# Nanobody contacts with a RutC family protein

This site on a RutC family protein from Paenibacillaceae posed a mixed chemical problem. Charged and polar side chains lay among aromatic and aliphatic ones, spread over helices, strands, loops and the C-terminal tail. A nanobody had to cover the nonpolar surfaces without burying polar groups that then lacked a partner. All structures and outcomes here were computed predictions, and none was measured in a laboratory.

Target sequence: MIREIGASENQQLPFSSATAFGDLVFVSGQGGLSPETGEVVGQDLESQTVQTMENIRLILSKADLTLQHIVKMNVYLKDRSHYKQFNELYQRYFHAPYPSRTLVYCDLNYDLLVEIDAIAVVSREEADERRDNRL

Starting nanobody: ELQLVESGGGLVQAGGSLTVSCAASGDTLNIYIQGWSRQAPGKERELVAEIRFSGRTNYADTVKGRFTISRDNAKNTLYLQMNSLKPEDTAMYYCAALVAISPTKRKKHWGQGTQVTVSG

Here is the predicted structure of the unmutated complex.
């Protein structure tokens, strides 16, 4: 059975911020929207990417996960010219071995330049180490 | 590269209150549990309180109802509000963080500690 993660934040829309099934967590596409205002945070790729990654991180945190639990990233860019800058921003968040990634170009809602969805995992070893996940 | 710096310790009378803080800087993005432990002279370090990034908390039985852990995500700062303090709460209070390195690997980080002394 799937479980909803962060239900209180998406009560009026026909999708969950994230869902869990077994050891997998599926995070809905996030963009550079401020959680405080609901508005796009800026018209530049950097501000939007930073906010997108923060939004993903906050959603994962509700399942006690971090960005380092991500195993798959799906990236949607509006503009081919942003590819190099995006990779420079993106690499700040991960280290080898990197999540697998799909990146495509498409139109996005609002004035978004980037949208990202992710799949994260609670490994079997981490689930079995419940005592080691305490201070 | 992750740094944890405690502050706010001091001398307080029994029955009083004190707030200690822990500022996190550096590689903070993958912290998913933070908390406070304490060590009194001649005793082993013990967990006082912890908070997950989700907001879920856990407290030692000896402090339940008296201590409150909280976190300001915008400032990357952890707080411990200590009320109804007792002489037995006297200890060095350490900030700690559990940081994810990978889906299967974690690392615990400690601050240098802040002394809380409860007199009377």
């Amino acid at each position: 059975m799937i479980r909803e993660i962060g239900a209180s934040e998406n009560q009026q829309l026909p999708f969950s911020s994230a869902t869990a099934f077994g050891d997998l967590v599926f995070v809905s596409g996030q963009g550079g929207l401020s959680p405080e205002t609901g508005e796009v945070v800026g018209q530049d790729l950097e501000s939007q990417t930073v906010q997108t990654m923060e939004n993903i991180r906050l959603i994962l945190s509700k399942a006690d996960l971090t960005l380092q639990h991500i195993v798959k990233m799906n990236v949607y860019l509006k503009d081919r010219s942003h590819y190099k800058q995006f990779n420079e921003l993106y690499q700040r968040y991960f280290h080898a071995p990197y999540p697998s990634r799909t990146l495509v170009y498409c139109d996005l809602n609002y004035d978004l330049l980037v949208e990202i969805d992710a799949i994260a995992v609670v490994s079997r070893e981490e689930a079995d180490e419940r005592r080691d996940n305490r201070l | 590269e992750l740094q944890l710096v405690e502050s706010g310790g001091g001398l307080v009378q029994a029955g009083g209150s004190l707030t200690v803080s822990c500022a996190a800087s550096g590689d903070t993005l993958n912290i998913y549990i933070q908390g406070w432990s304490r060590q009194a002279p001649g005793k082993e370090r013990e967990l006082v309180a912890e908070i997950r990034f989700s907001g879920r908390t856990n407290y030692a039985d000896t402090v339940k109802g008296r201590f409150t852990i909280s976190r300001d995500n915008a400032k990357n700062t952890l707080y411990l509000q200590m009320n109804s303090l007792k002489p037995e709460d006297t200890a060095m209070y350490y900030c700690a963080a559990l940081v994810a390195i990978s889906p299967t690997k974690r690392k615990k980080h400690w601050g240098q500690g802040t002394q809380v002394t409860v007199s009377g």

Numbering ran sequentially along each chain, without an antibody scheme, and residues are the nanobody's unless marked as the target's. Each design was made from the working design, the best up to that point, and only favored designs passed on their mutations.

## The target's tail and the helix facing CDR2

The combination of I33T, R52Y and A96V was predicted to bind worse than the starting nanobody. I33 in CDR1 and A96 in CDR3 had rested against the target's last residue, L135, while R52 in CDR2 had only grazed target D64 and N133. The variant could not be placed reliably. A smaller, more polar threonine may have covered the leucine poorly, but the other mutations could also have been responsible.

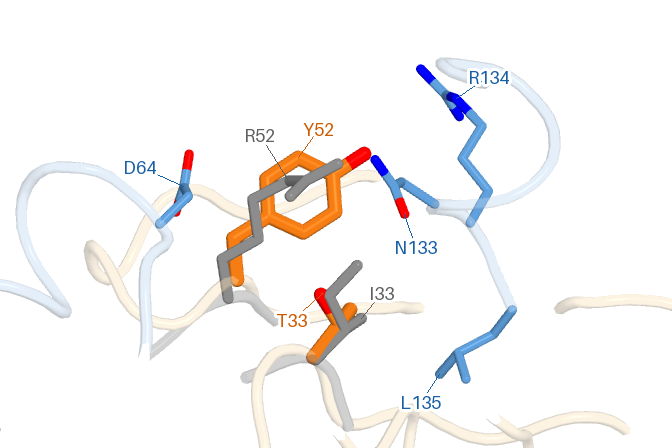
I33T and R52Y laid onto the earlier pose, with old side chains in gray, new ones in orange, and target residues including D64, N133 and L135 in blue. These views use one predicted model apiece and draw its polar contacts as dashes; the text follows the consensus of the predictions, so the two can differ.

Y32N with F53Y was expected to enhance affinity greatly, and this became the working design. In CDR1, N32 kept the tyrosine's contact with target T66 and added a hydrogen bond to the backbone of target D64. In CDR2, Y53 still lay against target helix residues L58 and S61, but hydrogen-bonded to target R57, where phenylalanine had only packed. Framework L47 and CDR3 L98 also gained contact with target L135. Adding polar partners while preserving packing probably helped, although neither mutation was tested alone.

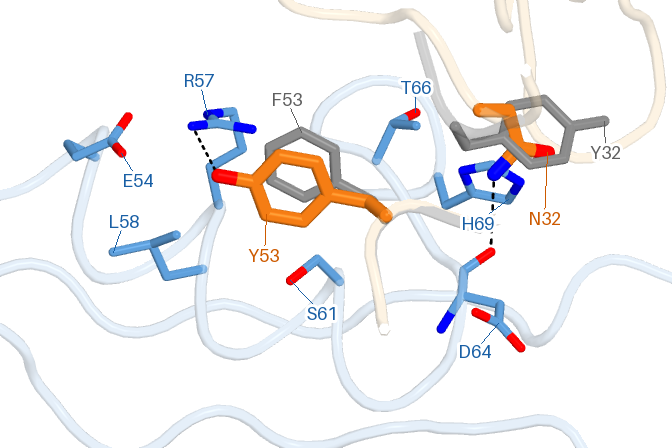
F53Y and Y32N with target R57, L58, S61, D64 and T66.

N30G and Y53P together were favored by the calculation and carried forward. N30 in CDR1 had packed against target Q68, which glycine scarcely reached. P53 gave up the hydrogen bond to target R57 and sat against target S61 and D64. D27 gained a hydrogen bond to target H95 and the S54 backbone gained one to target D64, while L98 left target L135 and A100 left target T66. Glycine permits unusual backbone angles and proline restricts them, so better loop shapes may have outweighed the lost contacts.

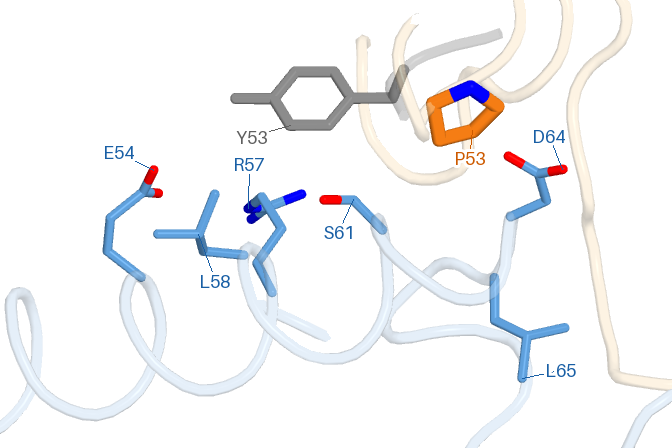
Y53P with target R57, L58, S61 and D64.

## The aromatic patch and the CDR3 surface

With D27N, L29Y and R56K, the modelled interaction got weaker. In CDR1, N27 lost the aspartate's hydrogen bond to target H95, and Y29 touched only target Y93, where leucine had reached target H95 as well. In CDR2, K56 had no lasting contact to replace the arginine's salt bridge with target D64. Similar shape at 27 and equal charge at 56 did not preserve those polar contacts.

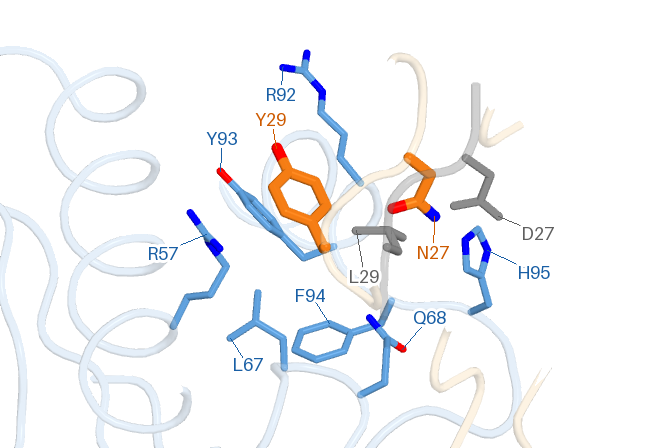
L29Y and D27N with target Y93, F94 and H95.

The design carrying N32Y, A97V and R106F was predicted to bind better and took over as the working design. The restored Y32 lost the hydrogen bond to the target D64 backbone but covered target T66 and H69. In CDR3, V97 brushed target L135 as lightly as alanine had. R106 had packed against target E126 and formed a salt bridge with target E129 and a hydrogen bond with target N133, whereas F106 lay across target S123, D132 and N133.

L29 also reached target F94, and L98 reached target R134 and L135. Broader packing may have been worth more than the polar bonds given up, which must compete with water, but no single mutation could be credited.

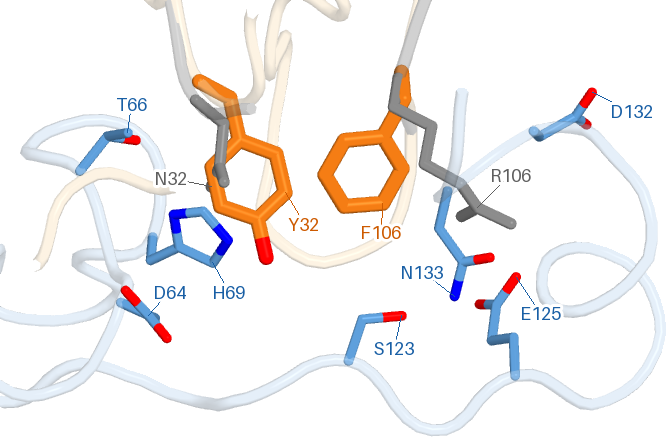
R106F and N32Y with target T66, H69, S123, D132 and N133.

## The CDR2 turn and the tip of CDR3

G30W plus S54T was strongly disfavored by the calculation. G30 had been in marginal contact with target Q68. S54 had nestled at the end of a target helix, touching target K62 and hydrogen-bonding to the target S61 backbone and to target D64. No dependable pose emerged. Either threonine's extra methyl group or the bulky tryptophan could have crowded the interface.

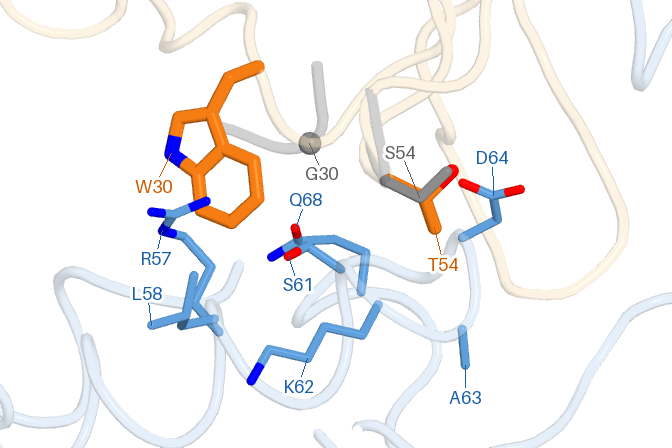
S54T and G30W laid onto the earlier pose, with target S61, K62, D64 and Q68.

Pairing F106S with K108D was predicted to diminish binding sharply. Both CDR3 residues had engaged the tail, F106 at target D132 and N133 and K108 at target L135, and their replacements' contacts were uncertain. Serine removed a broad ring, and aspartate may have been repelled by the target's terminal carboxylate or nearby acidic side chains.

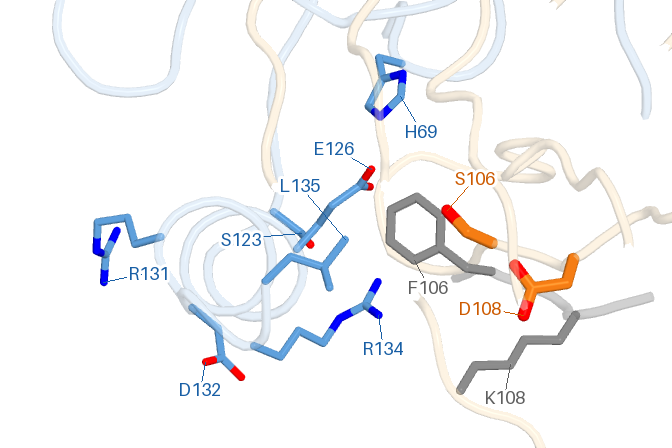
F106S and K108D with target S123, D132, R134 and L135.

The modelled interaction got far weaker with Y32H and S54F. Y32 had covered target T66 and H69, and the S54 hydroxyl had bonded to target D64. The new complex was too uncertain to read, but phenylalanine could not supply that hydroxyl, and histidine offered a smaller ring than tyrosine.

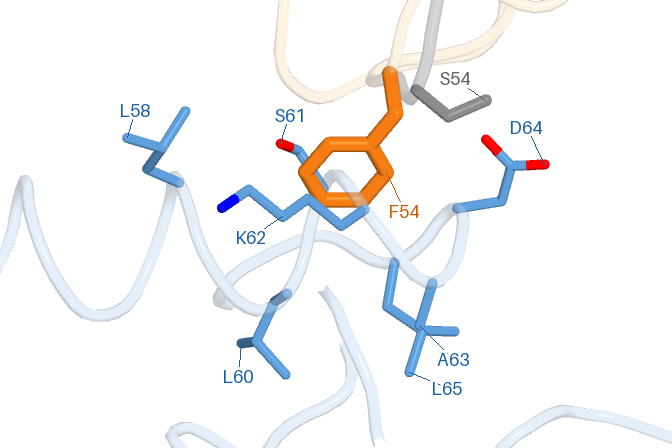
S54F superimposed on the earlier pose, with target S61, K62 and D64.

P103L and F106Y were expected to reduce affinity substantially. P103 in CDR3 had fitted against target H69 and strand residue V121, with its backbone hydrogen-bonded to target S123, which F106 also touched. The variant found no trustworthy pose. Leucine may have loosened a turn shaped by proline, or the tyrosine hydroxyl may have lacked room.

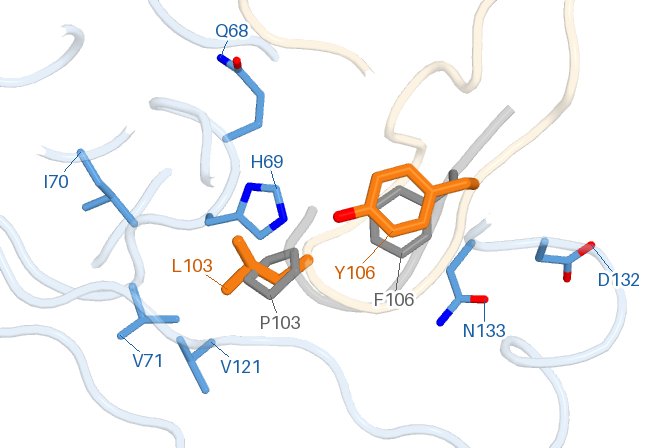
P103L and F106Y laid onto the earlier pose, with target H69, V121, D132 and N133.

A design with L29D and P103S was predicted to bind far worse. L29 had spanned target Y93, F94 and H95, whereas D29 merely skimmed target R57 and R92, and D27 lost its bond to target H95. S103 stayed against target H69 and formed a backbone hydrogen bond with target Q68, but left target V121 and S123. Y32 gained a bond to the target D64 backbone. The new hydrogen bonds apparently could not repay the lost nonpolar packing.

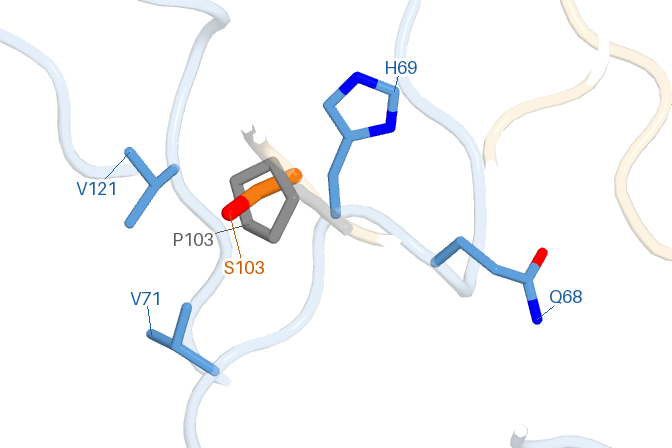
P103S with target Q68, H69, V71 and V121.

## CDR3 along the tail

The calculation heavily disfavored Q34V with L98M. Q34 in CDR1 had hardly touched target L135, while L98 had lain along target N133, R134 and L135. The new contacts could not be established. Flexible methionine may have fitted the tail less well than branched leucine, or valine may have disturbed the nanobody's own packing.

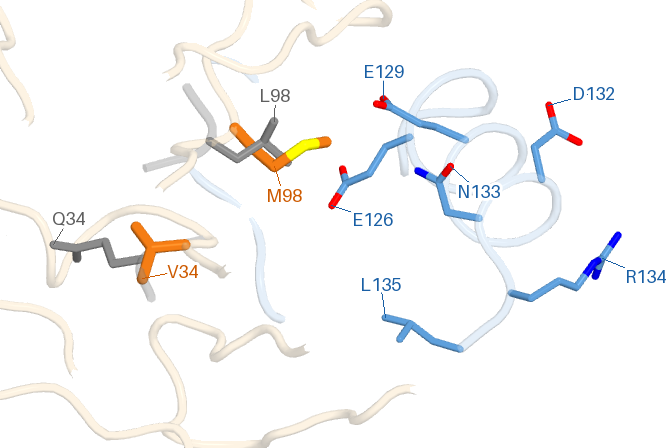
L98M and Q34V with target N133, R134 and L135.

A large drop in affinity was expected from V99N and F106D. V99 in CDR3 had made no persistent target contact, while F106 had covered target S123, D132 and N133. No reliable pose was available, but exchanging that ring for a carboxylate beside an acidic target residue was a plausible cause.

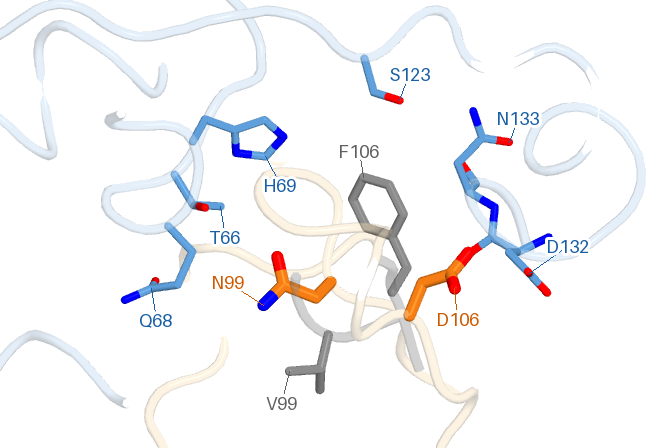
F106D and V99N superimposed on the earlier pose, with target H69, S123, D132 and N133.

## CDR1 and the target surface from S61 to H69

L29V together with G30E was predicted to diminish binding. The shorter V29 lost leucine's hold on target Y93, F94 and H95. E30 packed against target Q68 and formed a salt bridge with target R57, contacts glycine had lacked. Y32 gained a bond to the target D64 backbone and A100 met target Q68, but D27 parted from target H95 and L98 from target L135. The gains seemed insufficient to offset the losses at the aromatic patch and tail.

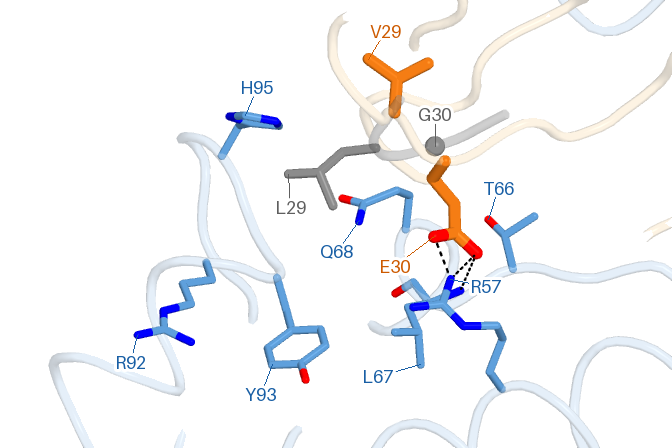
L29V and G30E with target R57, Q68, Y93 and H95.

S54Y and T104N made the modelled interaction much weaker. T104 in CDR3 had only grazed target S123 and E125, whereas S54 had been closely engaged with target S61, K62 and D64. The pose was unresolved, although a large ring in the serine's place looked the likelier problem.

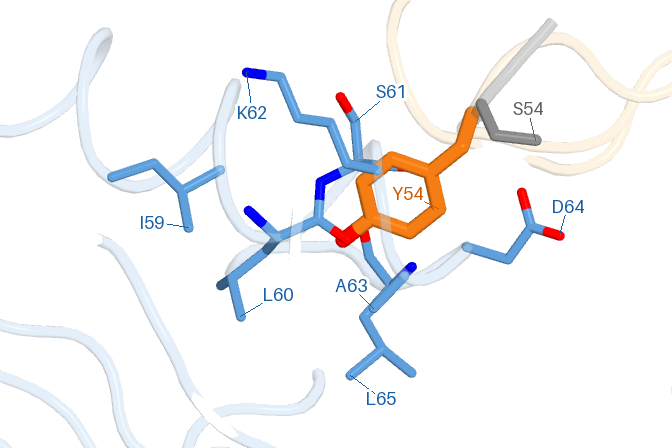
S54Y laid onto the earlier pose, with target S61, K62 and D64.

The set of S54N, L98E and A100L was predicted to bind much worse. It altered the serine bonded to target D64, put a charge where leucine had lined the tail, and enlarged a CDR3 alanine that had lightly touched target T66, Q68 and H69. With no credible pose, these possible costs could not be separated.

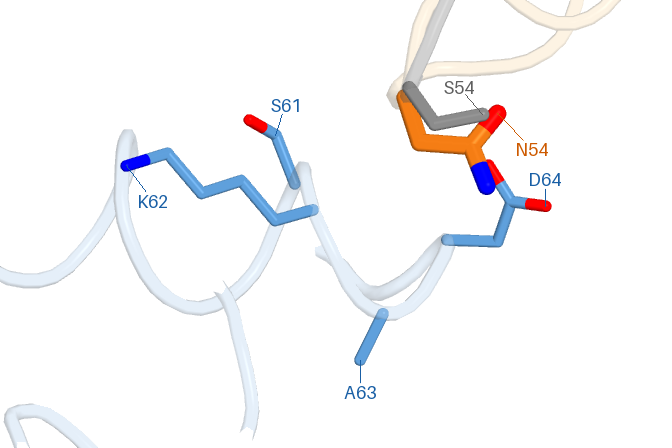
S54N superimposed on the earlier pose, with target S61, K62, A63 and D64.

L29F with I101G was expected to reduce affinity. F29 kept contact with target Y93 but lost target F94 and H95, suggesting, as tyrosine had, that a flat ring fitted this patch less well than leucine. Position 101 in CDR3 remained at the fringe of target Q68, and Y32 gained a hydrogen bond to the target D64 backbone.

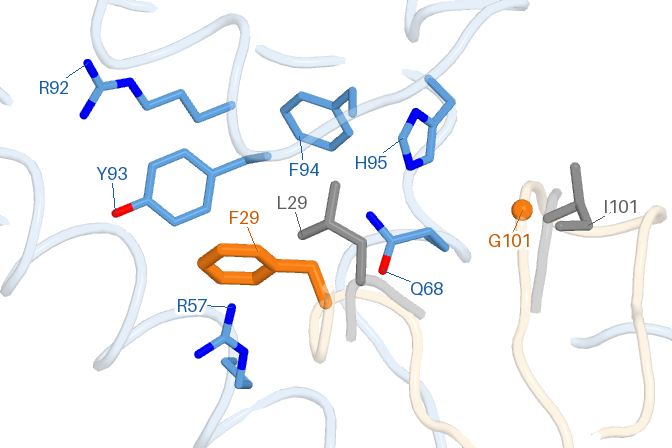
L29F and I101G with target Q68, Y93, F94 and H95.

D27E, S54G and T104H were strongly disfavored by the calculation. D27 and S54 had hydrogen-bonded to target H95 and D64, respectively, while T104 had been peripheral. The variant's placement was uncertain. Glycine added no bulk, so any cost at 54 probably came from the missing hydroxyl or a looser backbone, and the longer glutamate may also have been poorly aligned with target H95.

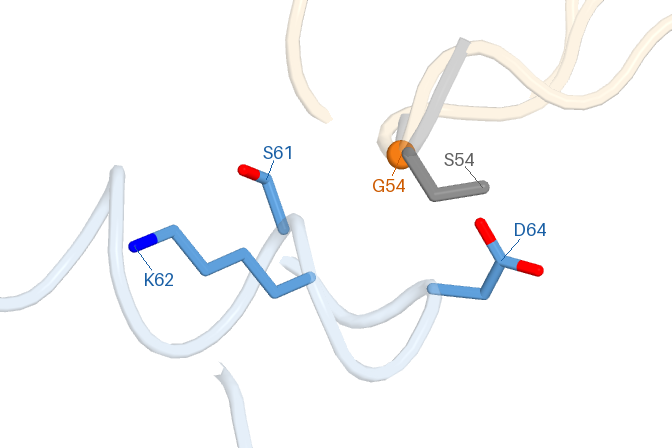
S54G laid onto the earlier pose, with target S61, K62 and D64.

With G30N and I101V, the nanobody was predicted to bind far worse. N30 packed against target Q68 and hydrogen-bonded to it, while V101, like isoleucine, scarcely touched it. The pose shifted: A100 met target Q68, but D27 lost target H95 and L29 lost target F94 and H95. Closer engagement of the glutamine may have drawn CDR1 away from the aromatic patch.

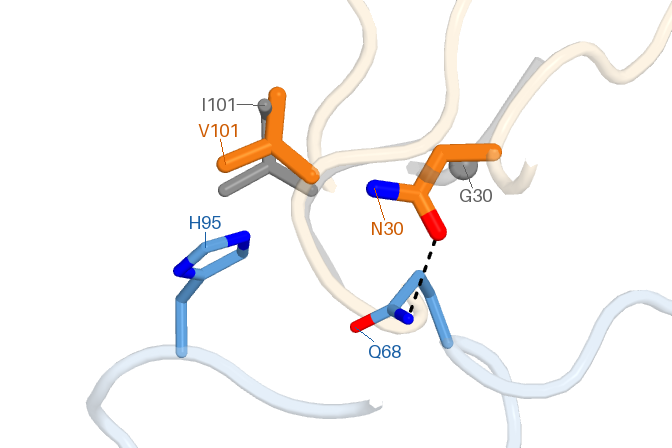
G30N and I101V with target Q68 and H95.

## The whole interface

The best design was the one produced by N32Y, A97V and R106F, and it was predicted to bind far better than the start, with a confidently modelled interface. Its net mutations were N30G, F53P, A97V and R106F.

Final sequence: ELQLVESGGGLVQAGGSLTVSCAASGDTLGIYIQGWSRQAPGKERELVAEIRPSGRTNYADTVKGRFTISRDNAKNTLYLQMNSLKPEDTAMYYCAVLVAISPTKFKKHWGQGTQVTVSG

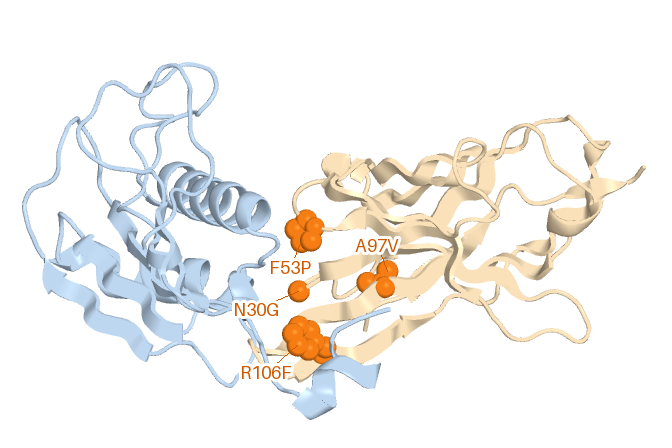
The final complex, with the target in pale blue, the nanobody in pale orange and the side chains that differ from the start as orange spheres.

Because mutations always came in groups, preferences at single positions remained inferences. In CDR1, the predictions favored leucine at 29 against target Y93, F94 and H95, supported by aspartate at 27 and glycine at 30. Position 32 served with either tyrosine or asparagine. In CDR2, they favored proline at 53, a small hydroxyl-bearing serine at 54 and arginine at 56, all gathered around target D64. In CDR3, they favored proline at 103 against target H69 and V121, with nonpolar leucine at 98 and phenylalanine at 106 along the tail. I33, L47 and K108 completed the packing around target L135.

The predictions disfavored every design that replaced S54 or L29, as well as those that enlarged G30 or put acidic side chains against the tail. They gave little reason to pursue a new hydrogen bond or salt bridge if it cost the contacts with the target's aromatic patch.